# Redesigning a minibinder against the RNA-binding protein YhbY

The target is YhbY, a bacterial RNA-binding protein involved in ribosome assembly, and the binder is a minibinder of 81 residues.

Target sequence: MGLRGKQTRYLRGLGNRLKPVVTVGKSGVTESTVASVQAALEDHELIKVRLLDSVEGDRKAIGPELAERAGAELVQVLGRTVLLFRPWPESPERGPSIVLPD

Starting binder sequence: SLEFEIEGFTEHFLQEYAGAGREKQKEVIRDQLEDYSPEERLEYLEEFREIIKEKFPKDYDFLLDVADMMEEVVKEMNAEQ

Backbone model:
Amino acid sequence: MGLRGKQTRYLRGLGNRLKPVVTVGKSGVTESTVASVQAALEDHELIKVRLLDSVEGDRKAIGPELAERAGAELVQVLGRTVLLFRPWPESPERGPSIVLPD
Amino acid sequence: SLEFEIEGFTEHFLQEYAGAGREKQKEVIRDQLEDYSPEERLEYLEEFREIIKEKFPKDYDFLLDVADMMEEVVKEMNAEQ
Repeated sequence: MGLRGKQTRYLRGLGNRLKPVVTVGKSGVTESTVASVQAALEDHELIKVRLLDSVEGDRKAIGPELAERAGAELVQVLGRTVLLFRPWPESPERGPSIVLPD
Repeated sequence: SLEFEIEGFTEHFLQEYAGAGREKQKEVIRDQLEDYSPEERLEYLEEFREIIKEKFPKDYDFLLDVADMMEEVVKEMNAEQ
């Protein structure tokens, strides 16, 4: 089951406070971009991605493509930014992750 | 809470859009309100005006201009319904 509406709204509140950690440039979604997103998601369950104005194509198509290729949930496309969420696997060895509202 | 969401959006706007042109500013406001009903958009605007006064005093003059722009966007979006 994907994200519920209240969960998505909560993640938007958290994510919109973040600074972008990955930038998509004029080449669009490349393997290098996907690798950067995957690396950022290993360090943080929720990340913000910036899309440069020079990116060709439909800005609203980039977020879904990144989400799919990185195995993440798309939280929001907001102007020229994208929020991506990928919860860490449950593990007794990792501390608490982002706790979503029920 | 709506307050929590508004605070997040406002920080995002200041970070990414304070220096942007009006068309990009309206675009991001529309994106934020896209998933709200017409009634929820009006509530969002009302709460936004209160929250910027309470929580963002350093940027208040600028954010008042943003609130006026948000009102324009809400009226445009609700008229499309």

Structures and outcomes alike are computed, not measured: each binding effect was predicted by scoring an interface that a model had generated.

## Trial 1: E16→N with D31→E

E16→N, in the binder's helix 1, together with D31→E, in helix 2: probably a worse binder than the starting design, which was the first current lead. E16 had formed a salt bridge with the target's R50, and N16 made no steady contact. D31 had paired with target residues R59 and K60, touched L78 and hydrogen-bonded to the backbone of G79. E31 kept only R59 and the G79 backbone. Nearby, the binder's K24 lost its salt bridge with D53 and came close to R80, which has the same charge. A plausible reason is that charge pairing was lost at both positions, but the trial cannot divide the blame. The starting design stayed in the lead.

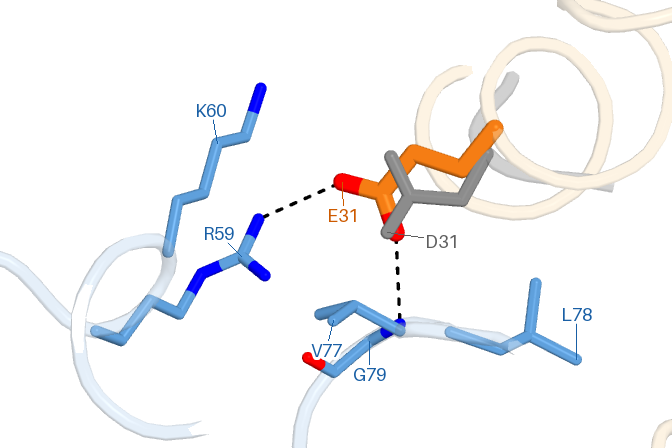
Close-up of D31→E, with the old side chain in gray, the new one in orange and the target's R59, K60, V77, L78 and G79 in blue. Only one of the repeated predictions is pictured each time, with dashes for its possible hydrogen bonds; only those that persist from model to model count as bonds in the text.

## Trial 2: E5→K with H12→S

What E5→K and H12→S, both in helix 1, do to binding is, by prediction, weaken it severely. In the lead, E5 lay against the target's R9, while H12 sat among N16, K48, L78 and T81 and hydrogen-bonded to K48. The model could not place either new side chain reliably, so the new contacts are unknown. The likely trouble is that lysine brings a positive charge toward the positive R9, and serine is too small to fill the space histidine had occupied. Either change, or both, could be responsible. The starting design remained the current lead.

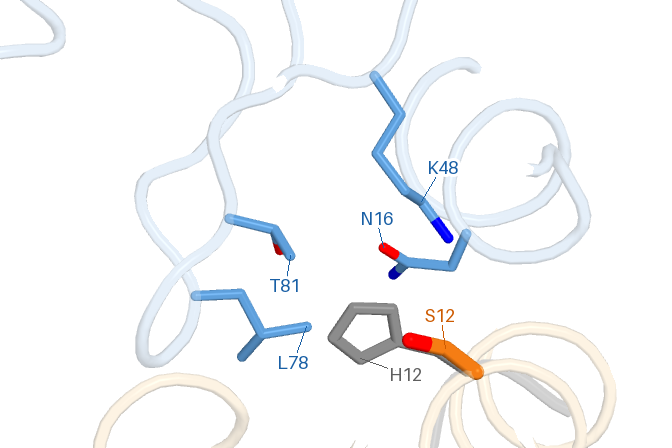
Close-up of H12→S, laid onto the earlier design's pose, with the target's N16, K48, L78 and T81.

## Trial 3: E11→W with D31→V

The variant carrying E11→W in helix 1 and D31→V in helix 2 is likely to bind the target far less avidly than the current lead. E11 had formed a salt bridge with the target's R17, and D31 had its salt bridges with R59 and K60, along with its contacts at L78 and G79. Neither replacement settled into a dependable modelled position. Both substitutions swap an acid for an uncharged, largely hydrophobic side chain opposite basic residues, which may explain the drop. Because they were made together, their separate effects stay unknown, and the lead did not change.

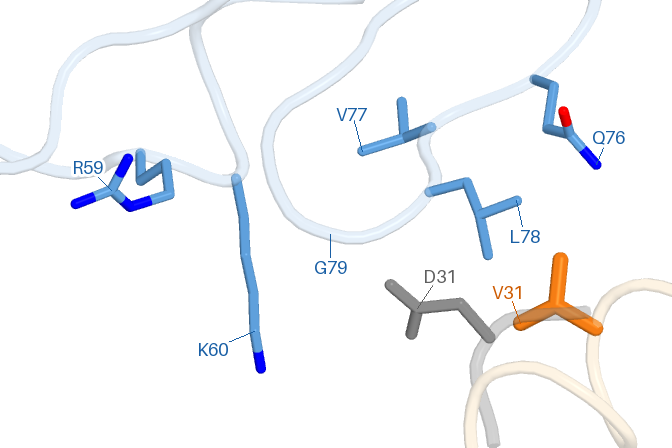
Close-up of D31→V, with the target's R59, K60, Q76, V77, L78 and G79.

## Trial 4: E5→I with Q25→I

Applied to this binder, E5→I in helix 1 with Q25→I in helix 2 is predicted to be beneficial for binding the target. I5 rested against the target's R9, as E5 had. Position 25 made no steady contact with the target before or after the change. The binder's V28 lost its contact with G79 but kept the one with L78. Isoleucine may suit position 5 because its aliphatic side chain can lie against the hydrocarbon part of arginine, but the contacts do not really account for the gain, and neither substitution can claim it alone. Both I5 and I25 were carried forward in the new current lead.

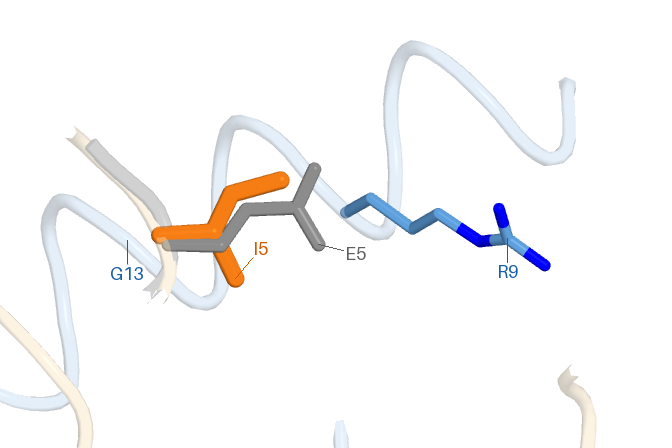
Close-up of E5→I, with the target's R9 and G13.

## Trial 5: V28→I

V28→I, a lone substitution in helix 2: probably a much worse binder. V28 lay against the target's L78, and I28 did the same. The losses came elsewhere on the binder: F4 no longer touched Y10, H12 no longer touched K48, and Q15 gave up its hydrogen bond to the backbone of L18. Isoleucine is only slightly larger than valine and just as hydrophobic, so the likeliest inference is that the extra bulk fits poorly here and disturbs the way the helices sit on the target. V28 was kept.

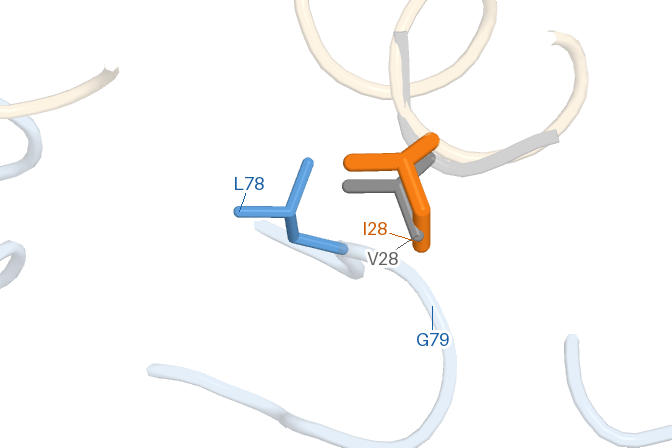
Close-up of V28→I, with the target's L78 and G79.

## Trial 6: Q15→E with D31→W

What Q15→E in helix 1 and D31→W in helix 2 do to binding is, by prediction, weaken it greatly. Q15 had used its side chain to hydrogen-bond to the backbone of the target's L18. D31 had held R59 and K60 by charge while also meeting L78 and the backbone of G79. No trustworthy position emerged for E15 or W31. Tryptophan is both uncharged and much larger than aspartate, a poor exchange beside two basic residues, though the change at position 15 may have contributed too. The lead from trial 4 stood.

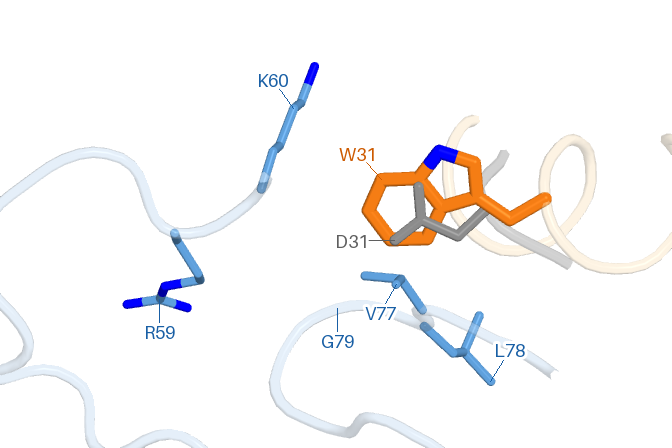
Close-up of D31→W, with the target's R59, K60, V77, L78 and G79.

## Trial 7: E11→Q

The variant with E11→Q, a single substitution in helix 1, is likely to bind the target more avidly than the current lead. E11 had formed a salt bridge with the target's R17, while Q11 made only marginal contact with it. Losing a salt bridge would normally be expected to cost something, so the contacts do not explain the improvement. It may be that the charge was dispensable, since the binder's E7 also pairs with R17. Q11 joined I5 and I25 in the new current lead.

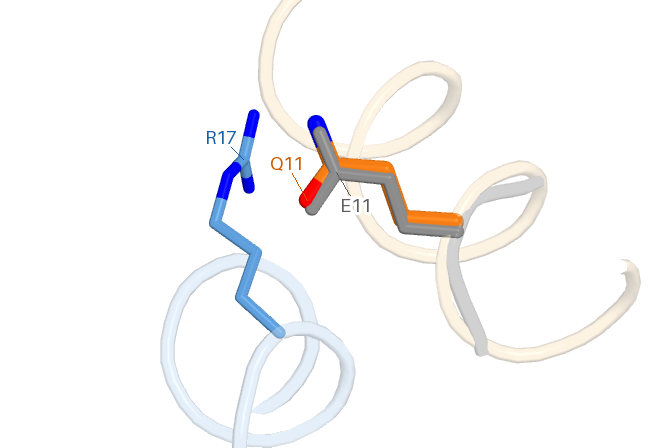
Close-up of E11→Q, with the target's R17.

## Trial 8: Y17→N with E34→A

Applied to this binder, Y17→N, in the loop after helix 1, with E34→A, in helix 2, is predicted to be highly detrimental to binding the target. The side chain of Y17 had hydrogen-bonded to the backbone of R80, and E34 had formed a salt bridge with K60. N17 and A34 made no steady contact at all. Two further contacts vanished, F4 with Y10 and D31 with R59. The simplest inference is that asparagine is too short to replace tyrosine, and alanine has no charge to offer lysine. The pair was tested only together, and the lead was unchanged.

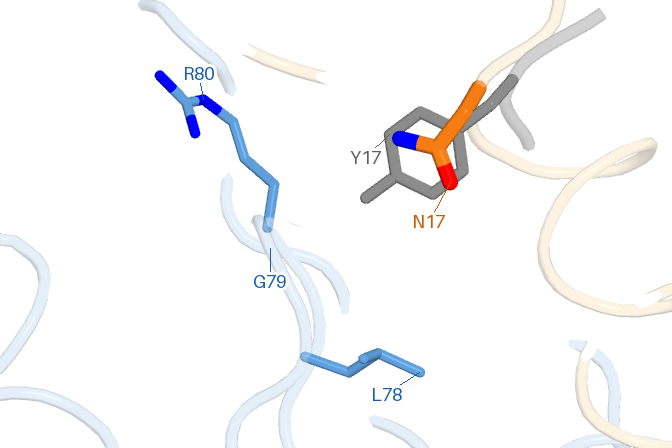
Close-up of Y17→N, with the target's L78, G79 and R80.

## Trial 9: F4→E with F9→L

F4→E with F9→L, both in helix 1: probably a far worse binder. F4 had been packed among the target's Y10, G13, L14 and R17, with its backbone hydrogen-bonded to R17, and F9 had lain against L78. The model gave no reliable position for either new residue. Glutamate puts a charge where an aromatic ring had sat in a partly hydrophobic pocket, and this is the more drastic of the two changes. Leucine is still hydrophobic but lacks the ring. How much each contributed was not separated. Both phenylalanines stayed.

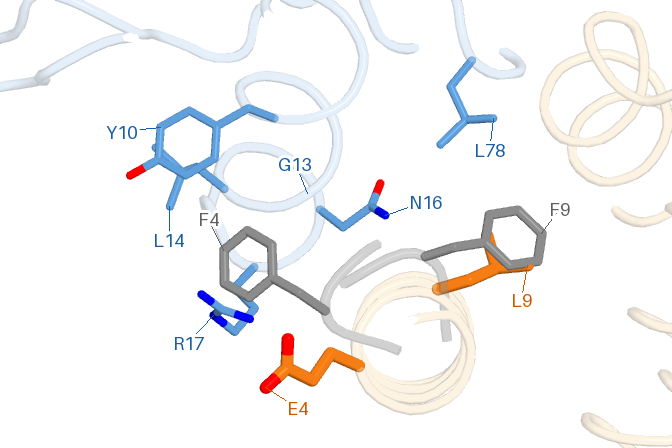
Close-up of F4→E and F9→L, with the target's Y10, G13, L14, N16, R17 and L78.

## Trial 10: E27→F with D31→L

What E27→F and D31→L, both in helix 2, do to binding is, by prediction, weaken it sharply. E27 had packed against the target's R59 and formed a salt bridge with it. D31 had paired with R59 as well, and also with K60, besides its contacts at L78 and G79. Neither F27 nor L31 could be placed with confidence. Together the substitutions strip away both acids that faced R59, leaving hydrophobic side chains beside a basic residue, which probably explains much of the loss. The current lead kept E27 and D31.

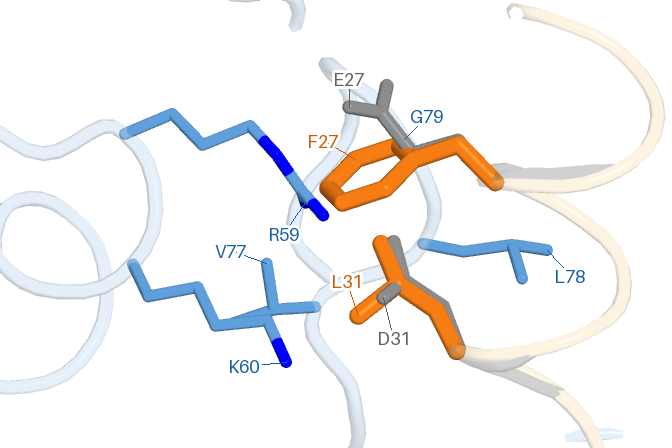
Close-up of E27→F and D31→L, laid onto the earlier design's pose, with the target's R59, K60, V77, L78 and G79.

## Trial 11: E27→Q with Y36→W

The variant with E27→Q in helix 2 and Y36→W in the loop that follows is likely to bind the target less avidly than the current lead. Q27 made no steady contact, whereas E27 had packed against R59 and paired with its charge. W36 lay against the target's R9, just as Y36 had. Since the aromatic contact survived and the charged one did not, the loss at position 27 is the more likely cause, but this remains an inference from a joint test. Neither substitution was carried forward.

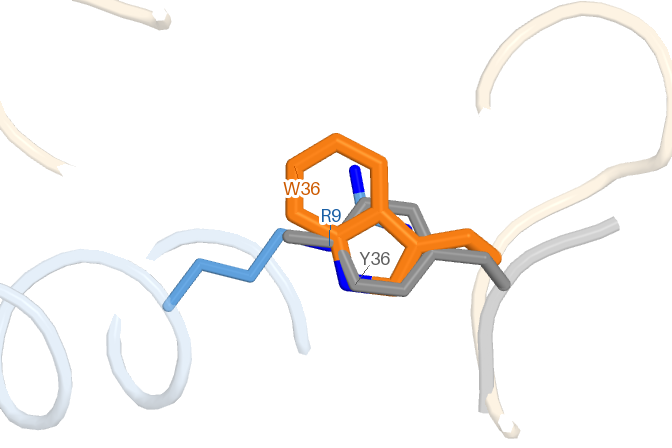
Close-up of Y36→W, with the target's R9.

## Trial 12: D31→A

Applied to this binder, D31→A, made alone in helix 2, is predicted to be severely detrimental to binding the target. D31 had formed salt bridges with R59 and K60, touched L78 and hydrogen-bonded to the backbone of G79. The model found no dependable placement for A31. Alanine has neither the charge nor the polar group needed for those interactions, which is the likely reason for the fall. With no second substitution present, the predicted loss belongs to position 31 itself. D31 remained in the lead.

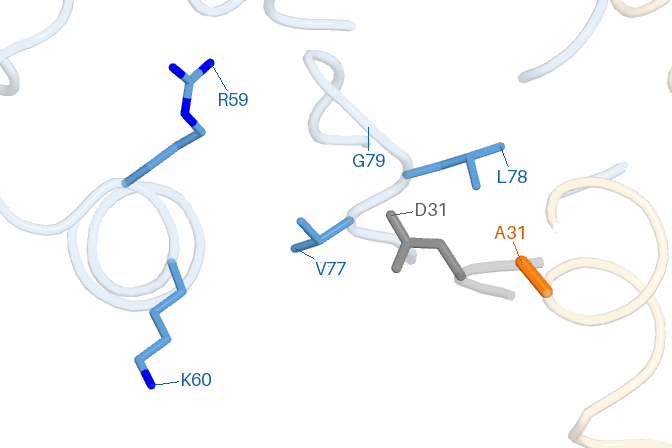
Close-up of D31→A, with the target's R59, K60, V77, L78 and G79.

## Trial 13: E7→L

E7→L, a single substitution in helix 1: probably a far worse binder. E7 had formed a salt bridge with the target's R17, and no reliable position was modelled for L7. Leucine is of similar size but carries no charge, so the missing partner for R17 is the probable cause. With Q11 in the lead, E7 was the only binder side chain still pairing its charge with that arginine. E7 was retained.

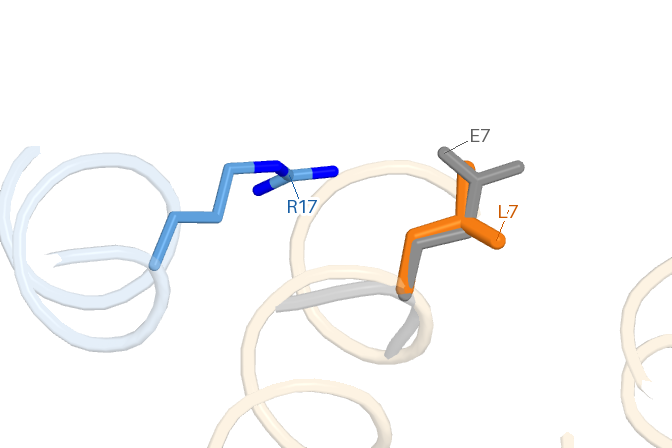
Close-up of E7→L, laid onto the earlier design's pose, with the target's R17.

## Trial 14: Q32→Y

What Q32→Y, alone in helix 2, does to binding is, by prediction, weaken it markedly. Q32 had hydrogen-bonded to the target's Q76, and Y32 had no confidently modelled position. Tyrosine can also form hydrogen bonds, so a simple loss of polarity is not the whole answer. Its much bulkier ring may not fit where glutamine did. The current lead kept Q32.

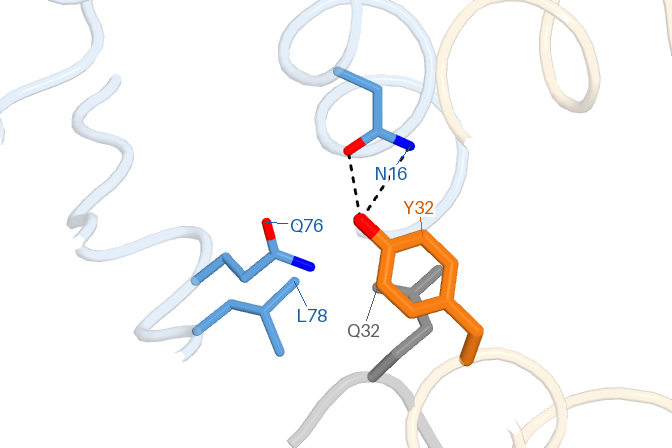
Close-up of Q32→Y, with the target's N16, Q76 and L78.

## Trial 15: F4→E with Q11→A

The variant with F4→E and Q11→A, both in helix 1, is likely to bind the target far less avidly than the current lead. F4 had packed among Y10, G13, L14 and R17 and hydrogen-bonded to R17 through its backbone, while Q11 had only grazed R17. Neither new side chain was placed reliably. As position 4 had much more contact to lose, exchanging its aromatic ring for a charged chain is the likelier cause, although A11 was never tested alone. F4 and Q11 both stayed.

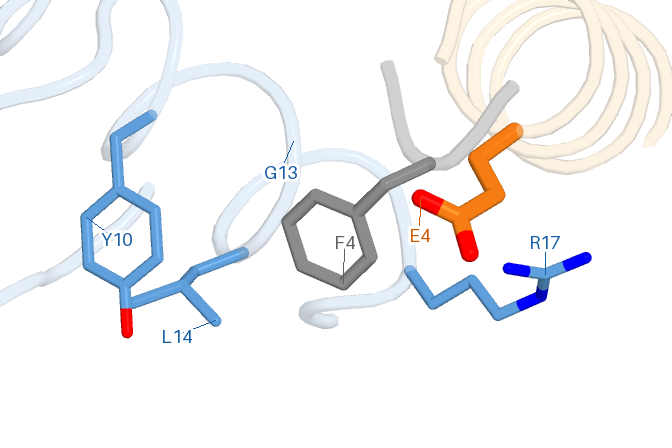
Close-up of F4→E, with the target's Y10, G13, L14 and R17.

## Trial 16: F13→V with Y36→W

Applied to this binder, F13→V in helix 1 with Y36→W in the loop after helix 2 is predicted to be beneficial for binding the target. Position 13 made no steady contact with the target before or after. W36 lay against R9, as Y36 had. Tryptophan's larger aromatic surface may suit the arginine better, but the listed contacts are the same, and V13 could have helped in some way they do not show. Both V13 and W36 entered the new current lead, alongside I5, Q11 and I25.

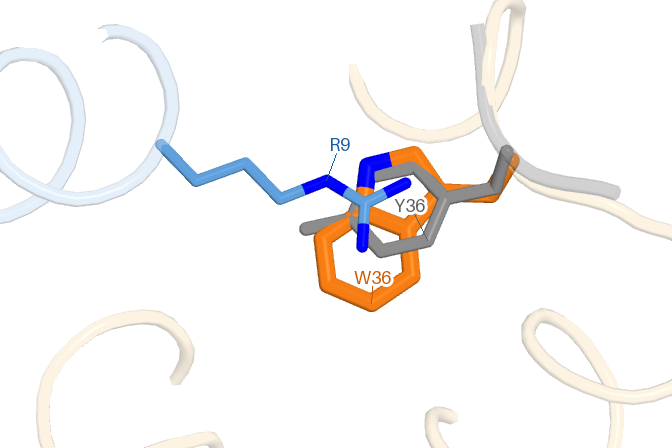
Close-up of Y36→W, with the target's R9.

## Trial 17: E16→Y with W36→Y

E16→Y in helix 1 with W36→Y in the loop after helix 2: probably a worse binder. E16 had formed a salt bridge with the target's R50, while Y16 packed against P20 instead. Y36 still lay against R9. Other contacts disappeared: H12 with N16, Q15 with the backbone of L18, and K24 with D53. Tyrosine cannot replace glutamate's charge opposite R50, a likely part of the loss, but the return to tyrosine at position 36 may also have mattered. E16 and W36 were kept.

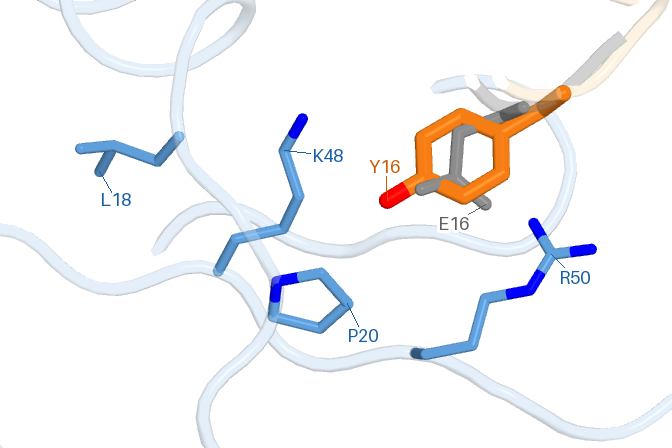
Close-up of E16→Y, with the target's L18, P20, K48 and R50.

## Trial 18: E7→D with E40→Q

What E7→D in helix 1 and E40→Q in helix 3 do to binding is, by prediction, weaken it heavily. E7 had formed a salt bridge with the target's R17, and E40 had formed one with R9. Neither D7 nor Q40 took up a reliable modelled position. Aspartate keeps the charge on a shorter side chain, which may not reach R17 as well, while glutamine keeps the length but loses the charge. The two effects cannot be separated. The current lead was left as it was.

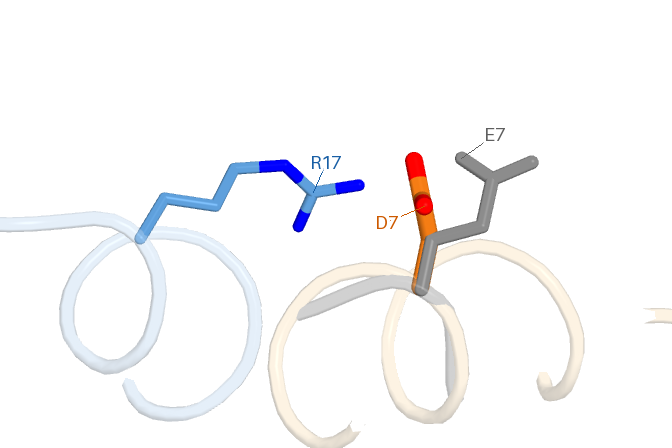
Close-up of E7→D, laid onto the earlier design's pose, with the target's R17.

## The final design

The best design overall was the lead set in trial 16. It carries E5→I, E11→Q, F13→V, Q25→I and Y36→W, and it is predicted to bind far better than the starting design.

Final binder sequence: SLEFIIEGFTQHVLQEYAGAGREKIKEVIRDQLEDWSPEERLEYLEEFREIIKEKFPKDYDFLLDVADMMEEVVKEMNAEQ

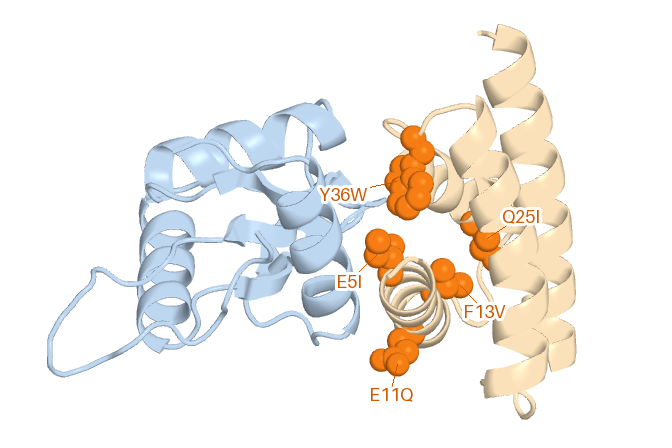
The whole final complex, with the target in pale blue, the binder in pale orange and the side chains that differ from the start shown as orange spheres.

## What this target wants from a binder

The target offers a largely basic surface with a hydrophobic patch, and the predictions favor a binder that answers both. The clearest lesson concerns D31, which faces R59, K60, L78 and G79. Alanine alone was predicted to be far worse there, and valine, leucine and tryptophan fared as badly in joint trials. Even glutamate, tested alongside another change, came with a loss. Aspartate is the side chain to keep.

E7 should also stay acidic to pair with R17: leucine alone was predicted to do great harm, and aspartate came out badly in a joint trial. E16 opposite R50 and E27 opposite R59 appear to need their charge as well, as do E34 opposite K60 and E40 opposite R9, but these four were changed only in company. Acid is not favored everywhere, however. At position 11, near R17, neutral glutamine was predicted to be better than glutamate.

Close fit matters as much as charge. V28 against L78 should remain valine, since even isoleucine was predicted to be far worse, and Q32 beside Q76 should not become tyrosine. F4, set among Y10, G13, L14 and R17, appears to need its aromatic ring, as glutamate did badly there in two joint trials. F9, H12, Q15 and Y17 are best left alone too, on weaker evidence, because each was changed only with a partner.

Around R9, isoleucine at position 5 and tryptophan at position 36 belong to the best design, though each arrived with a second substitution and its own share is uncertain. What the predictions advise against is removing acids that face the basic residues, bringing a positive charge toward R9, and adding bulk where helix 2 meets L78 and Q76.